# Minibinder mutations against a PDZ and LIM domain protein

The target is PDZ and LIM domain protein 7-like from Haplorrhini, possibly a single domain of it. The binder is a helical minibinder of 94 residues.

Target sequence: MDSFKVVLEGPAPWGFRLQGGKDFNVPLSISRLTPGGKAAQAGVVVGDWVLSIDGENAGSLTHIEAQNKIRACGERLRLGLSRAQPAQSKPQKVGSGRAPGGGR

Starting binder: PSLEELVFEYLERNGVYVSVELVREVVPVVLRKIEEAGGESLIEIARKVAAEVEELGESEEESEYANDILWSVLYAIKELRRRERGGEEEEEEQ

Modelled complex:
């Protein structure tokens, strides 16, 4: 629920910058987007955590290792991302939509 | 090892090849921010200096390399600080 995937069609550039990495003990995240770039058009936003790059766990990558994986991609780049949800989970479910089926 | 040696070692270890000139343009900008910060985390410093570092590149590719250098400098600083804090480690010989 807290993760999603984005596929960017090549070739580079992909239109984003990273911050963090294993060498800093801080999760990798999107720090900047190129306006109108591929990542921005795909719905990536600043602050998205990068959980995987081309299916590999990004949590064990240093900053530059992650950049290298991204640079080595050819025709497409797959990112697993996670986005912090605002705390707007006020459970006001009016009409939870329960319809007993009476079918003919 | 000097700051620059660590930076080049880190970049080379990761297969990133950049000009010495670009490294020498980025390093002072990052160091100045570190000195001004006084105690902020390296990640906070990176966030504050990233735009200035990217401006040193005249293209998206150069800006990407400048960003790689930024993170390499931060790594080198982290390693040098770690070594300085443990400067009394020769106790192992006692």
């Amino acid at each position: 629920m807290d993760s999603f995937k984005v596929v960017l069609e090549g070739p580079a550039p992909w239109g984003f910058r990273l911050q963090g990495g294993k060498d800093f003990n801080v999760p990798l995240s999107i720090s900047r987007l190129t306006p109108g770039g591929k990542a921005a058009q795909a719905g990536v936003v600043v602050g998205d955590w990068v959980l995987s790059i081309d299916g590999e766990n990004a949590g064990s990558l240093t900053h530059i290792e992650a950049q290298n994986k991204i640079r080595a991609c050819g025709e497409r780049l797959r990112l697993g991302l996670s986005r912090a949800q605002p705390a707007q989970s006020k459970p006001q479910k009016v009409g939870s939509g329960r319809a007993p089926g009476g079918g003919r | 090892p000097s700051l620059e040696e660590l930076v080049f070692e880190y970049l080379e270890r990761n297969g990133v090849y950049v000009s010495v000139e670009l490294v020498r343009e980025v390093v002072p900008v990052v160091l100045r921010k570190i000195e001004e910060a006084g105690g902020e985390s390296l990640i906070e410093i990176a966030r504050k200096v990233a735009a200035e570092v990217e401006e040193l590149g005249e293209s998206e590719e150069e800006s990407e390399y400048a960003n790689d250098i930024l993170w390499s400098v931060l790594y080198a600083i982290k390693e040098l600080r770690r070594r300085e804090r443990g400067g009394e480690e020769e106790e192992e010989e006692q």

The site on the target combines strand residues (F16 to Q19, and R32), a helix face (H63, I64, Q67, N68 and R71) and loops that include P13, G15, G20, D23, F24, V26 and T34. All structures and binding changes described here are computational predictions, not experimental observations.

Each mutant is made from the current lead and compared with it, beginning with the starting binder. Mutation names always refer to binder positions.

## 1. W71F

The predicted affinity class for W71F is compromised. On binder helix 4, W71 rests against target Q19, G20, F24 and H63. Phenylalanine keeps most of this but loses G20, while binder V16 gains contact with target I64. The smaller ring probably fills the space less well.

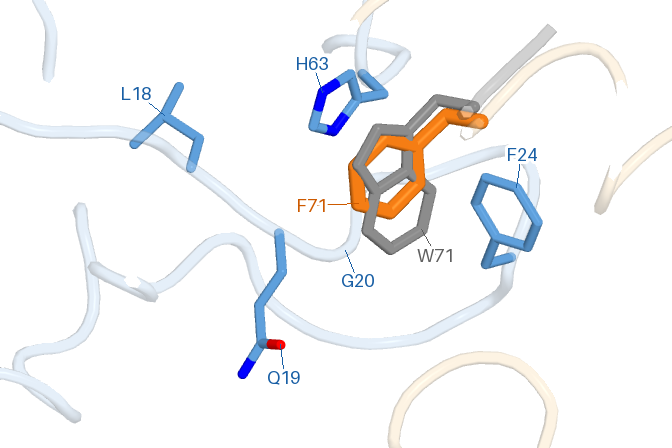
W71F near target Q19, G20, F24 and H63, with the old side chain gray, the new one orange and target residues blue. These views use one predicted model apiece and draw its polar contacts as dashes; the text counts only contacts that most of the models share.

## 2. Y10M+E54K

For Y10M+E54K, the computed call is far worse. Y10 on binder helix 1 hydrogen-bonds to target D23 and lies against I64, while E54 on binder helix 3 forms salt bridges with target R17 and R32. The mutant cannot be placed reliably. Lysine may be repelled by the arginines, but its effect cannot be separated from that of losing the tyrosine.

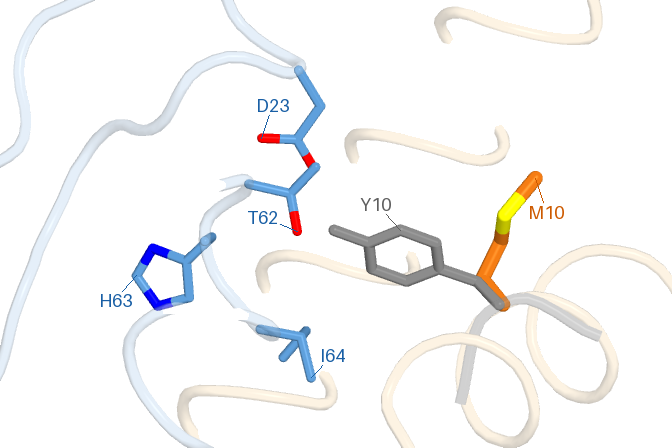
Y10M, laid onto the earlier design's pose, near target D23, H63 and I64.

## 3. E64L

Following E64L, the binder is expected to bind about as tightly as the current lead. E64 on binder helix 4 only grazes target R17, whereas leucine packs against it. The closer contact brings no clear benefit, and the mutation is not kept.

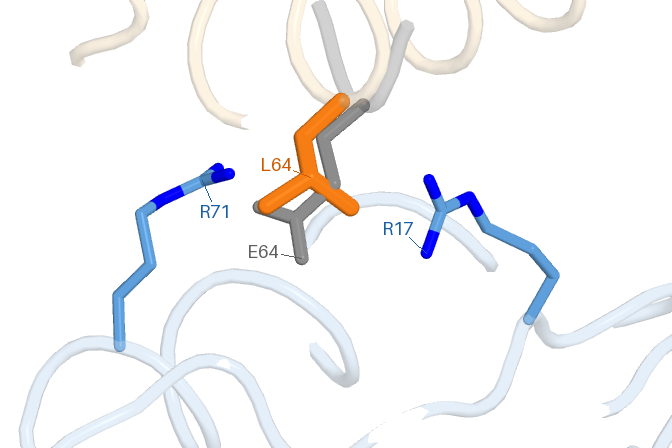
E64L with target R17 and R71.

## 4. E54M

Modelling places E54M far below the current lead. Methionine on helix 3 still lies against target R17 but cannot form the salt bridges to R17 and R32. Binder W71 also loses contact with target G20. This suggests that packing is no substitute for negative charge at position 54.

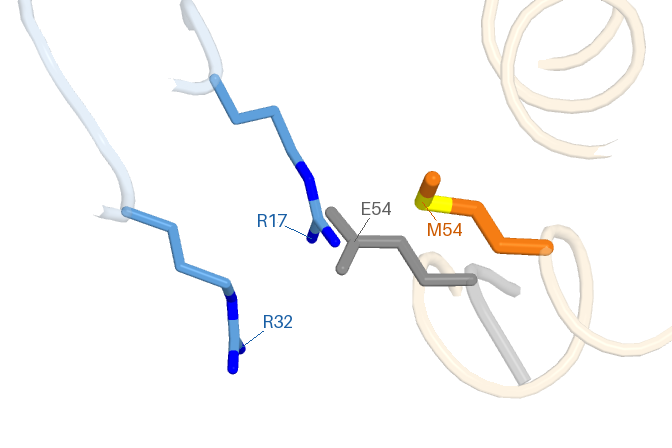
E54M with target R17 and R32.

## 5. W71Y

If W71Y is introduced, predicted binding stays about the same. Tyrosine on helix 4 keeps target F24 and H63, gives up Q19 and hydrogen-bonds to the G20 backbone. Binder L42 now meets target F24 and binder N67 hydrogen-bonds to target H63, but binder Y10 and Y75 lose their interactions with target D23.

Tryptophan and tyrosine both engage G20, which may explain why they fare better than phenylalanine. The current lead retains W71.

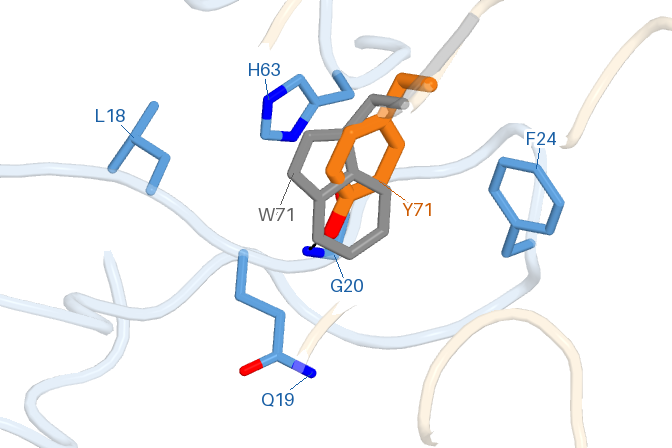
W71Y with target Q19, G20, F24 and H63.

## 6. N14R+E54D

The predicted affinity class for N14R+E54D is improved. On binder helix 1, R14 preserves the packing against target I64 and the backbone hydrogen bond to N68, and nearby binder L11 gains contact with target I64. On helix 3, the shorter D54 keeps the salt bridges to target R17 and R32 but no longer packs against R17.

This fits the idea that charge matters more than packing at position 54, although neither mutation can be credited alone. Both are carried forward in the new lead.

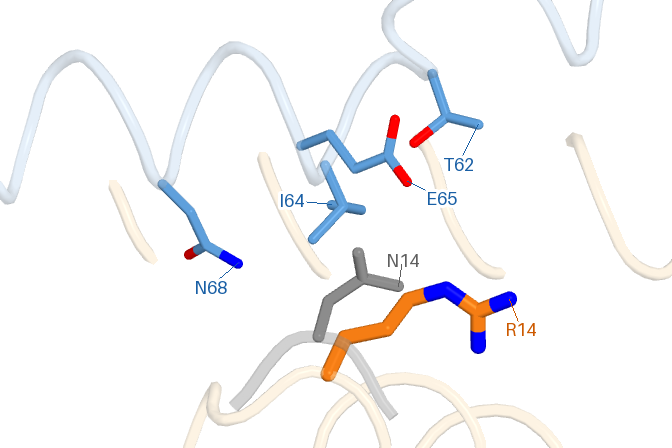
N14R with target T62, I64, E65 and N68.

## 7. E64Q+L74W

The computed call on E64Q+L74W is far worse. On helix 4 of the current lead, E64 brushes target R17 and L74 sits against target F24. No dependable bound arrangement emerges for the mutant. Tryptophan may be too bulky beside F24, but the change at position 64 could also contribute.

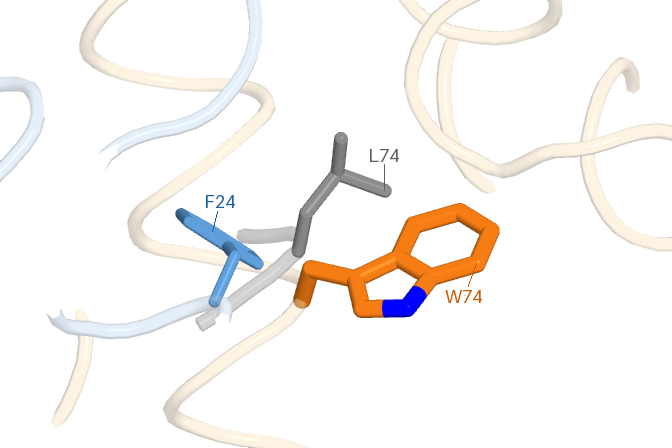
L74W, laid onto the earlier design's pose, beside target F24.

## 8. E92F

Following E92F, the binder is predicted to bind much less tightly. Position 92 lies in a loop near the binder's C-terminus, and neither side chain makes lasting contact with the target. The contacts do not explain this result.

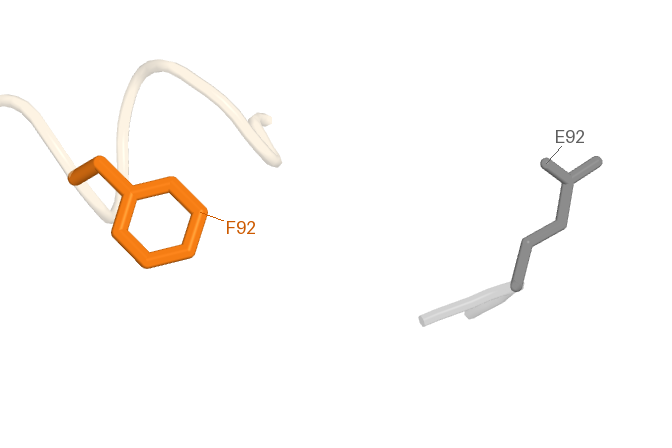
E92F, with the old binder laid onto the new pose and no target residue close enough to draw.

## 9. R47Y

The prediction for R47Y places it below the current lead. R47 on binder helix 3 hydrogen-bonds to target Q19, whereas tyrosine only packs against it. Binder E60 gains a hydrogen bond to target T34, but this apparently does not make up for losing the arginine's polar interaction.

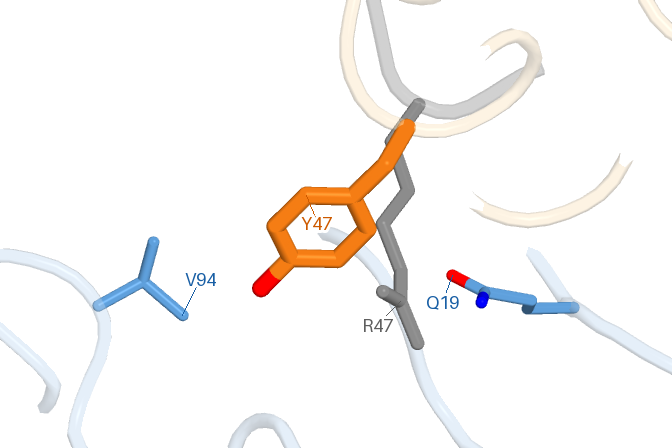
R47Y with target Q19 and V94.

## 10. R47K+E60N

If R47K+E60N is introduced, binding is expected to weaken. Lysine on helix 3 stays positive but hardly reaches target Q19, losing the hydrogen bond. On helix 4, N60 keeps the contact with target P13 but lacks glutamate's salt bridge to R17. Either loss, or both, could be responsible.

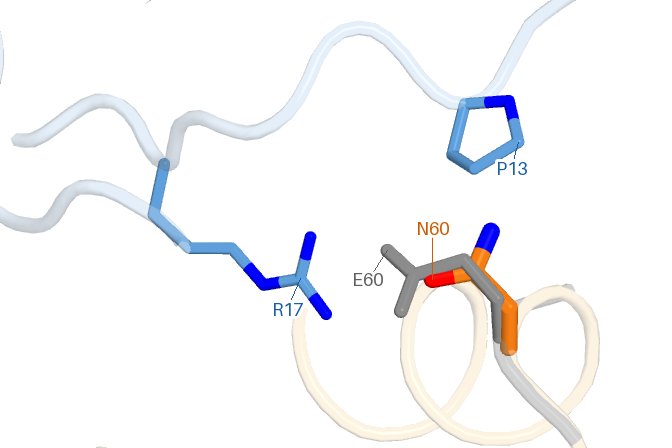
E60N with target P13 and R17.

## 11. Y10F+L74F

Predicted affinity for Y10F+L74F is severely compromised. On helix 1, F10 lacks the hydroxyl for a hydrogen bond to target D23 and also loses steady contact with I64. On helix 4, F74 meets target F24, as leucine does.

Binder L11 and D68 lose target I64 too, and binder R14 loses its backbone hydrogen bond to target N68. New packing by binder R14, D54 and E60 against target Q67, R32 and T34, respectively, does not compensate. The interface around I64 seems to loosen, though either mutation could cause this.

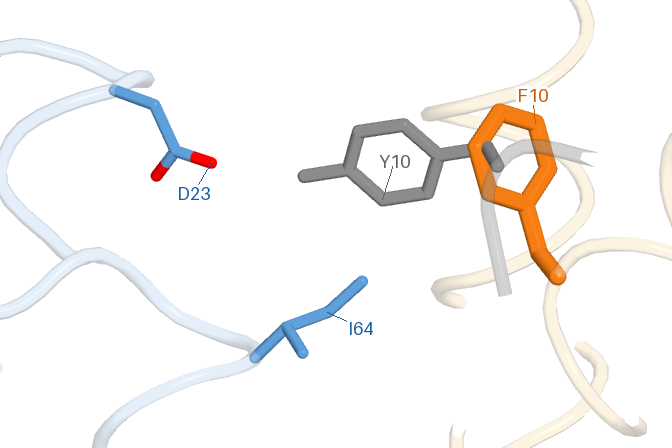
Y10F with target D23 and I64.

## 12. E64V

For E64V, the computed call is better. Where glutamate on helix 4 grazes only target R17, valine lightly touches F16, R17, Q67 and R71. Binder E60 gains hydrogen bonds to the target's G15 backbone and T34, along with packing against T34, while binder N67 stops packing against target R17.

Leucine also removes the charge but gives no gain in the starting binder. The compact, branched shape of valine may therefore be what helps, perhaps by letting the helix settle differently. E64V joins the current lead.

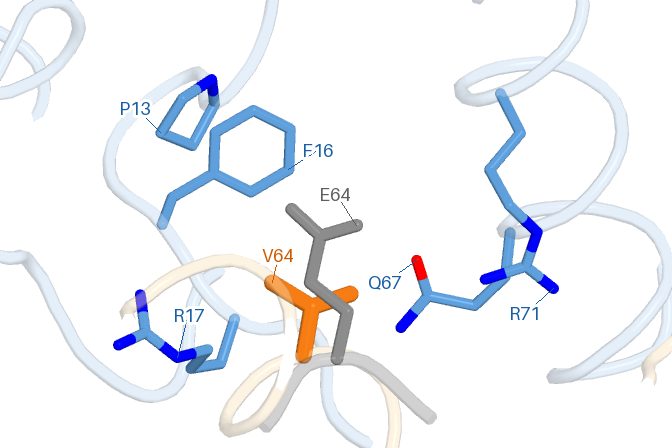
E64V with target F16, R17, Q67 and R71.

## 13. N67I

Following N67I, the binder is expected to hold the target far less tightly. N67 on binder helix 4 hydrogen-bonds to the backbone of target strand residue L18. An isoleucine side chain cannot do this and might leave a buried backbone group without a partner. The mutant's placement is too uncertain to confirm that explanation.

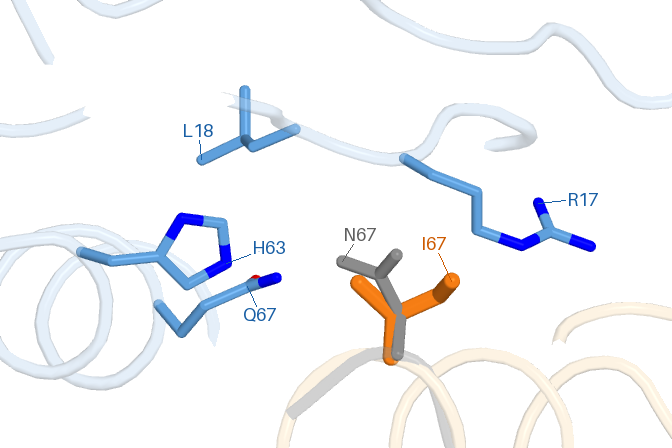
N67I, laid onto the earlier design's pose, near target R17, L18, H63 and Q67.

## 14. I43L

Modelling puts I43L level with the current lead. I43 on binder helix 3 contacts target F24 and V26, while leucine keeps V26 and trades F24 for Q19. The position seems to accept either aliphatic shape, and I43 stays.

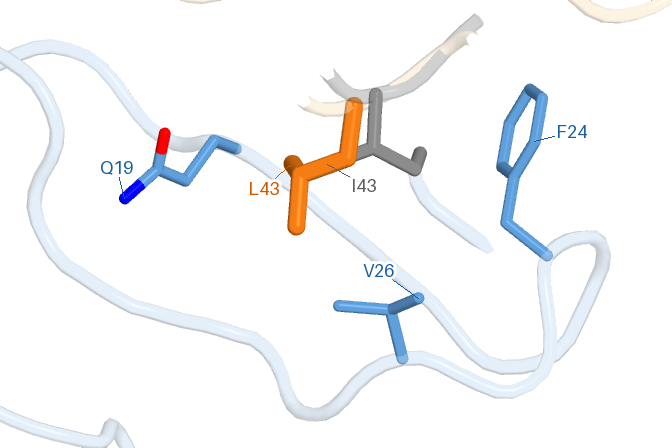
I43L with target Q19, F24 and V26.

## 15. E60Q

If E60Q is introduced, predicted binding weakens sharply. E60 on binder helix 4 packs against target P13 and T34, hydrogen-bonds to T34 and the G15 backbone, and forms a salt bridge with R17. Glutamine is nearly the same size yet holds no stable contact, suggesting that this network depends on the carboxylate.

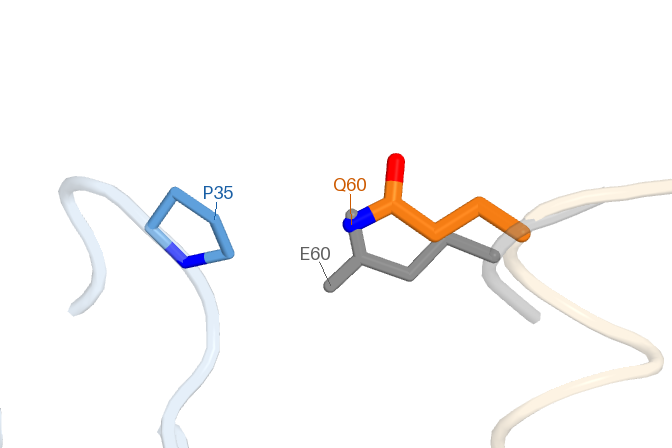
E60Q near target P35, with the old binder laid onto the new pose.

## 16. Y65E

The predicted affinity class for Y65E is strongly compromised. Y65 on binder helix 4 lies against target R71. Glutamate could in principle pair with that arginine, but it makes no persistent target contact, while binder E60 gains packing against target R17. An aromatic face probably suits R71 better than an acid does from this position.

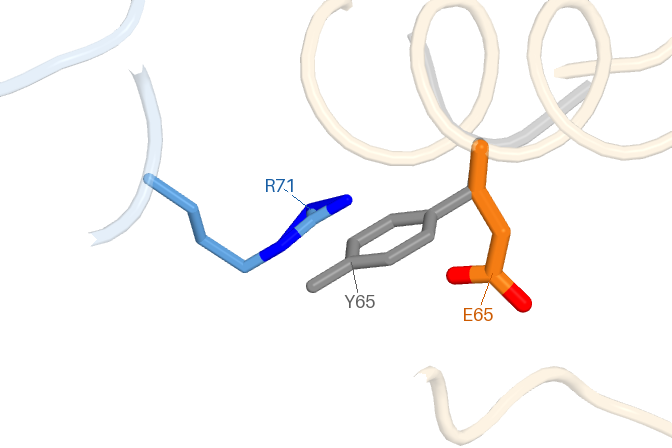
Y65E with target R71.

## 17. E60P+D68T

The computed call on E60P+D68T is far worse. Both mutations remove acids from helix 4. Binder E60 holds the network around target G15, R17 and T34, while binder D68 packs against target I64 and Q67, hydrogen-bonds to Q67 and forms a salt bridge with R71.

The model finds no convincing way to seat the mutant. Lost charge pairing is a plausible cause, and proline may also disturb the helix, but the contributions cannot be separated.

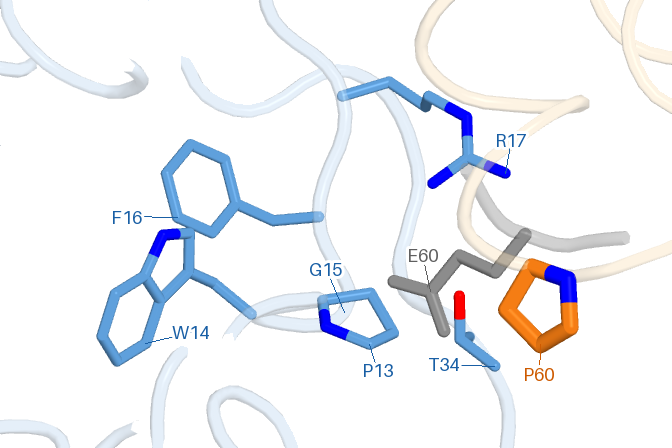
E60P with target P13, G15, R17 and T34.

## 18. A51V

Following A51V, the binder is predicted to bind about as tightly as the current lead. A51 on binder helix 3 scarcely reaches target R32. Valine packs against it, and binder N67 gains a hydrogen bond to target H63. These additions bring no clear advantage, so A51 stays.

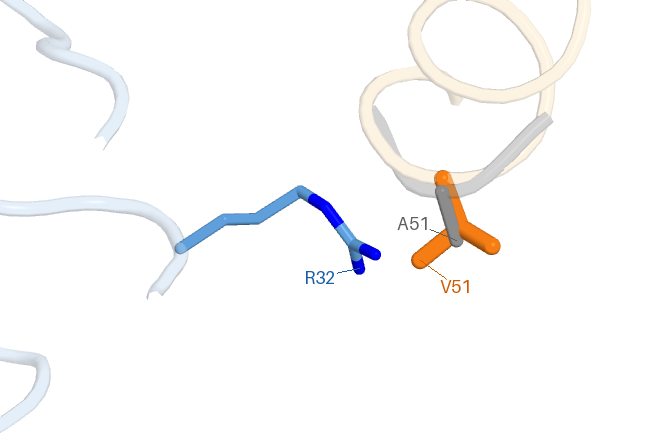
A51V with target R32.

## The final design

The best design is mutant 12, which carries N14R+E54D+E64V. It is predicted to bind far better than the starting binder, and its interface is modelled with confidence.

Final sequence: PSLEELVFEYLERRGVYVSVELVREVVPVVLRKIEEAGGESLIEIARKVAAEVDELGESEEESVYANDILWSVLYAIKELRRRERGGEEEEEEQ

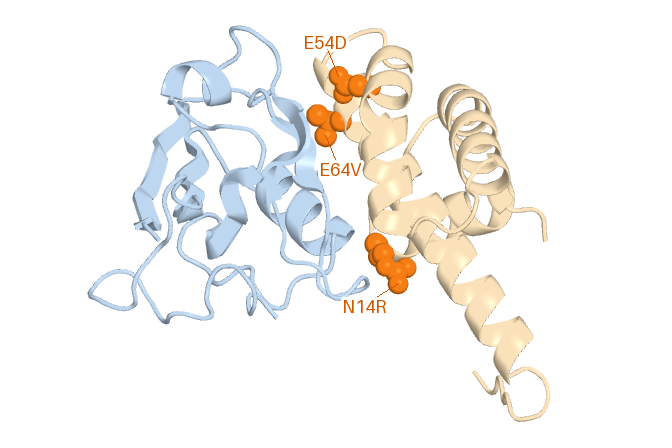
The whole final complex, with the target pale blue, the binder pale orange and the side chains changed by N14R+E54D+E64V as orange spheres.

## What this target wants from a binder

The predictions favor acids placed where they can pair with the target's arginines: binder D54 with target R17 and R32, binder E60 with target R17, and binder D68 with target R71. Single mutations support the need for charge at positions 54 and 60, whereas D68 is changed only in combination. Polar side chains are also favored at binder N67, facing the target's L18 backbone, and at binder R47, near target Q19.

For packing, the predictions favor tryptophan or tyrosine at binder position 71, tyrosine at 65, compact valine at 64, and isoleucine or leucine at 43. In the final model, binder Y10, L11 and R14 cover target I64, while binder L74, Y75 and K78 engage the target loop carrying D23 and F24. Their individual contributions are not isolated.

The changes to avoid, according to the predictions, are neutralizing position 54 or 60, replacing the hydrogen bonds of R47 or N67 with hydrophobic bulk, and putting phenylalanine at 71 or glutamate at 65. Aromatics at 74 are suspect, though tried only alongside other mutations. Extra packing alone need not improve predicted binding, and even a position without steady target contact, such as binder E92, may not be free to change.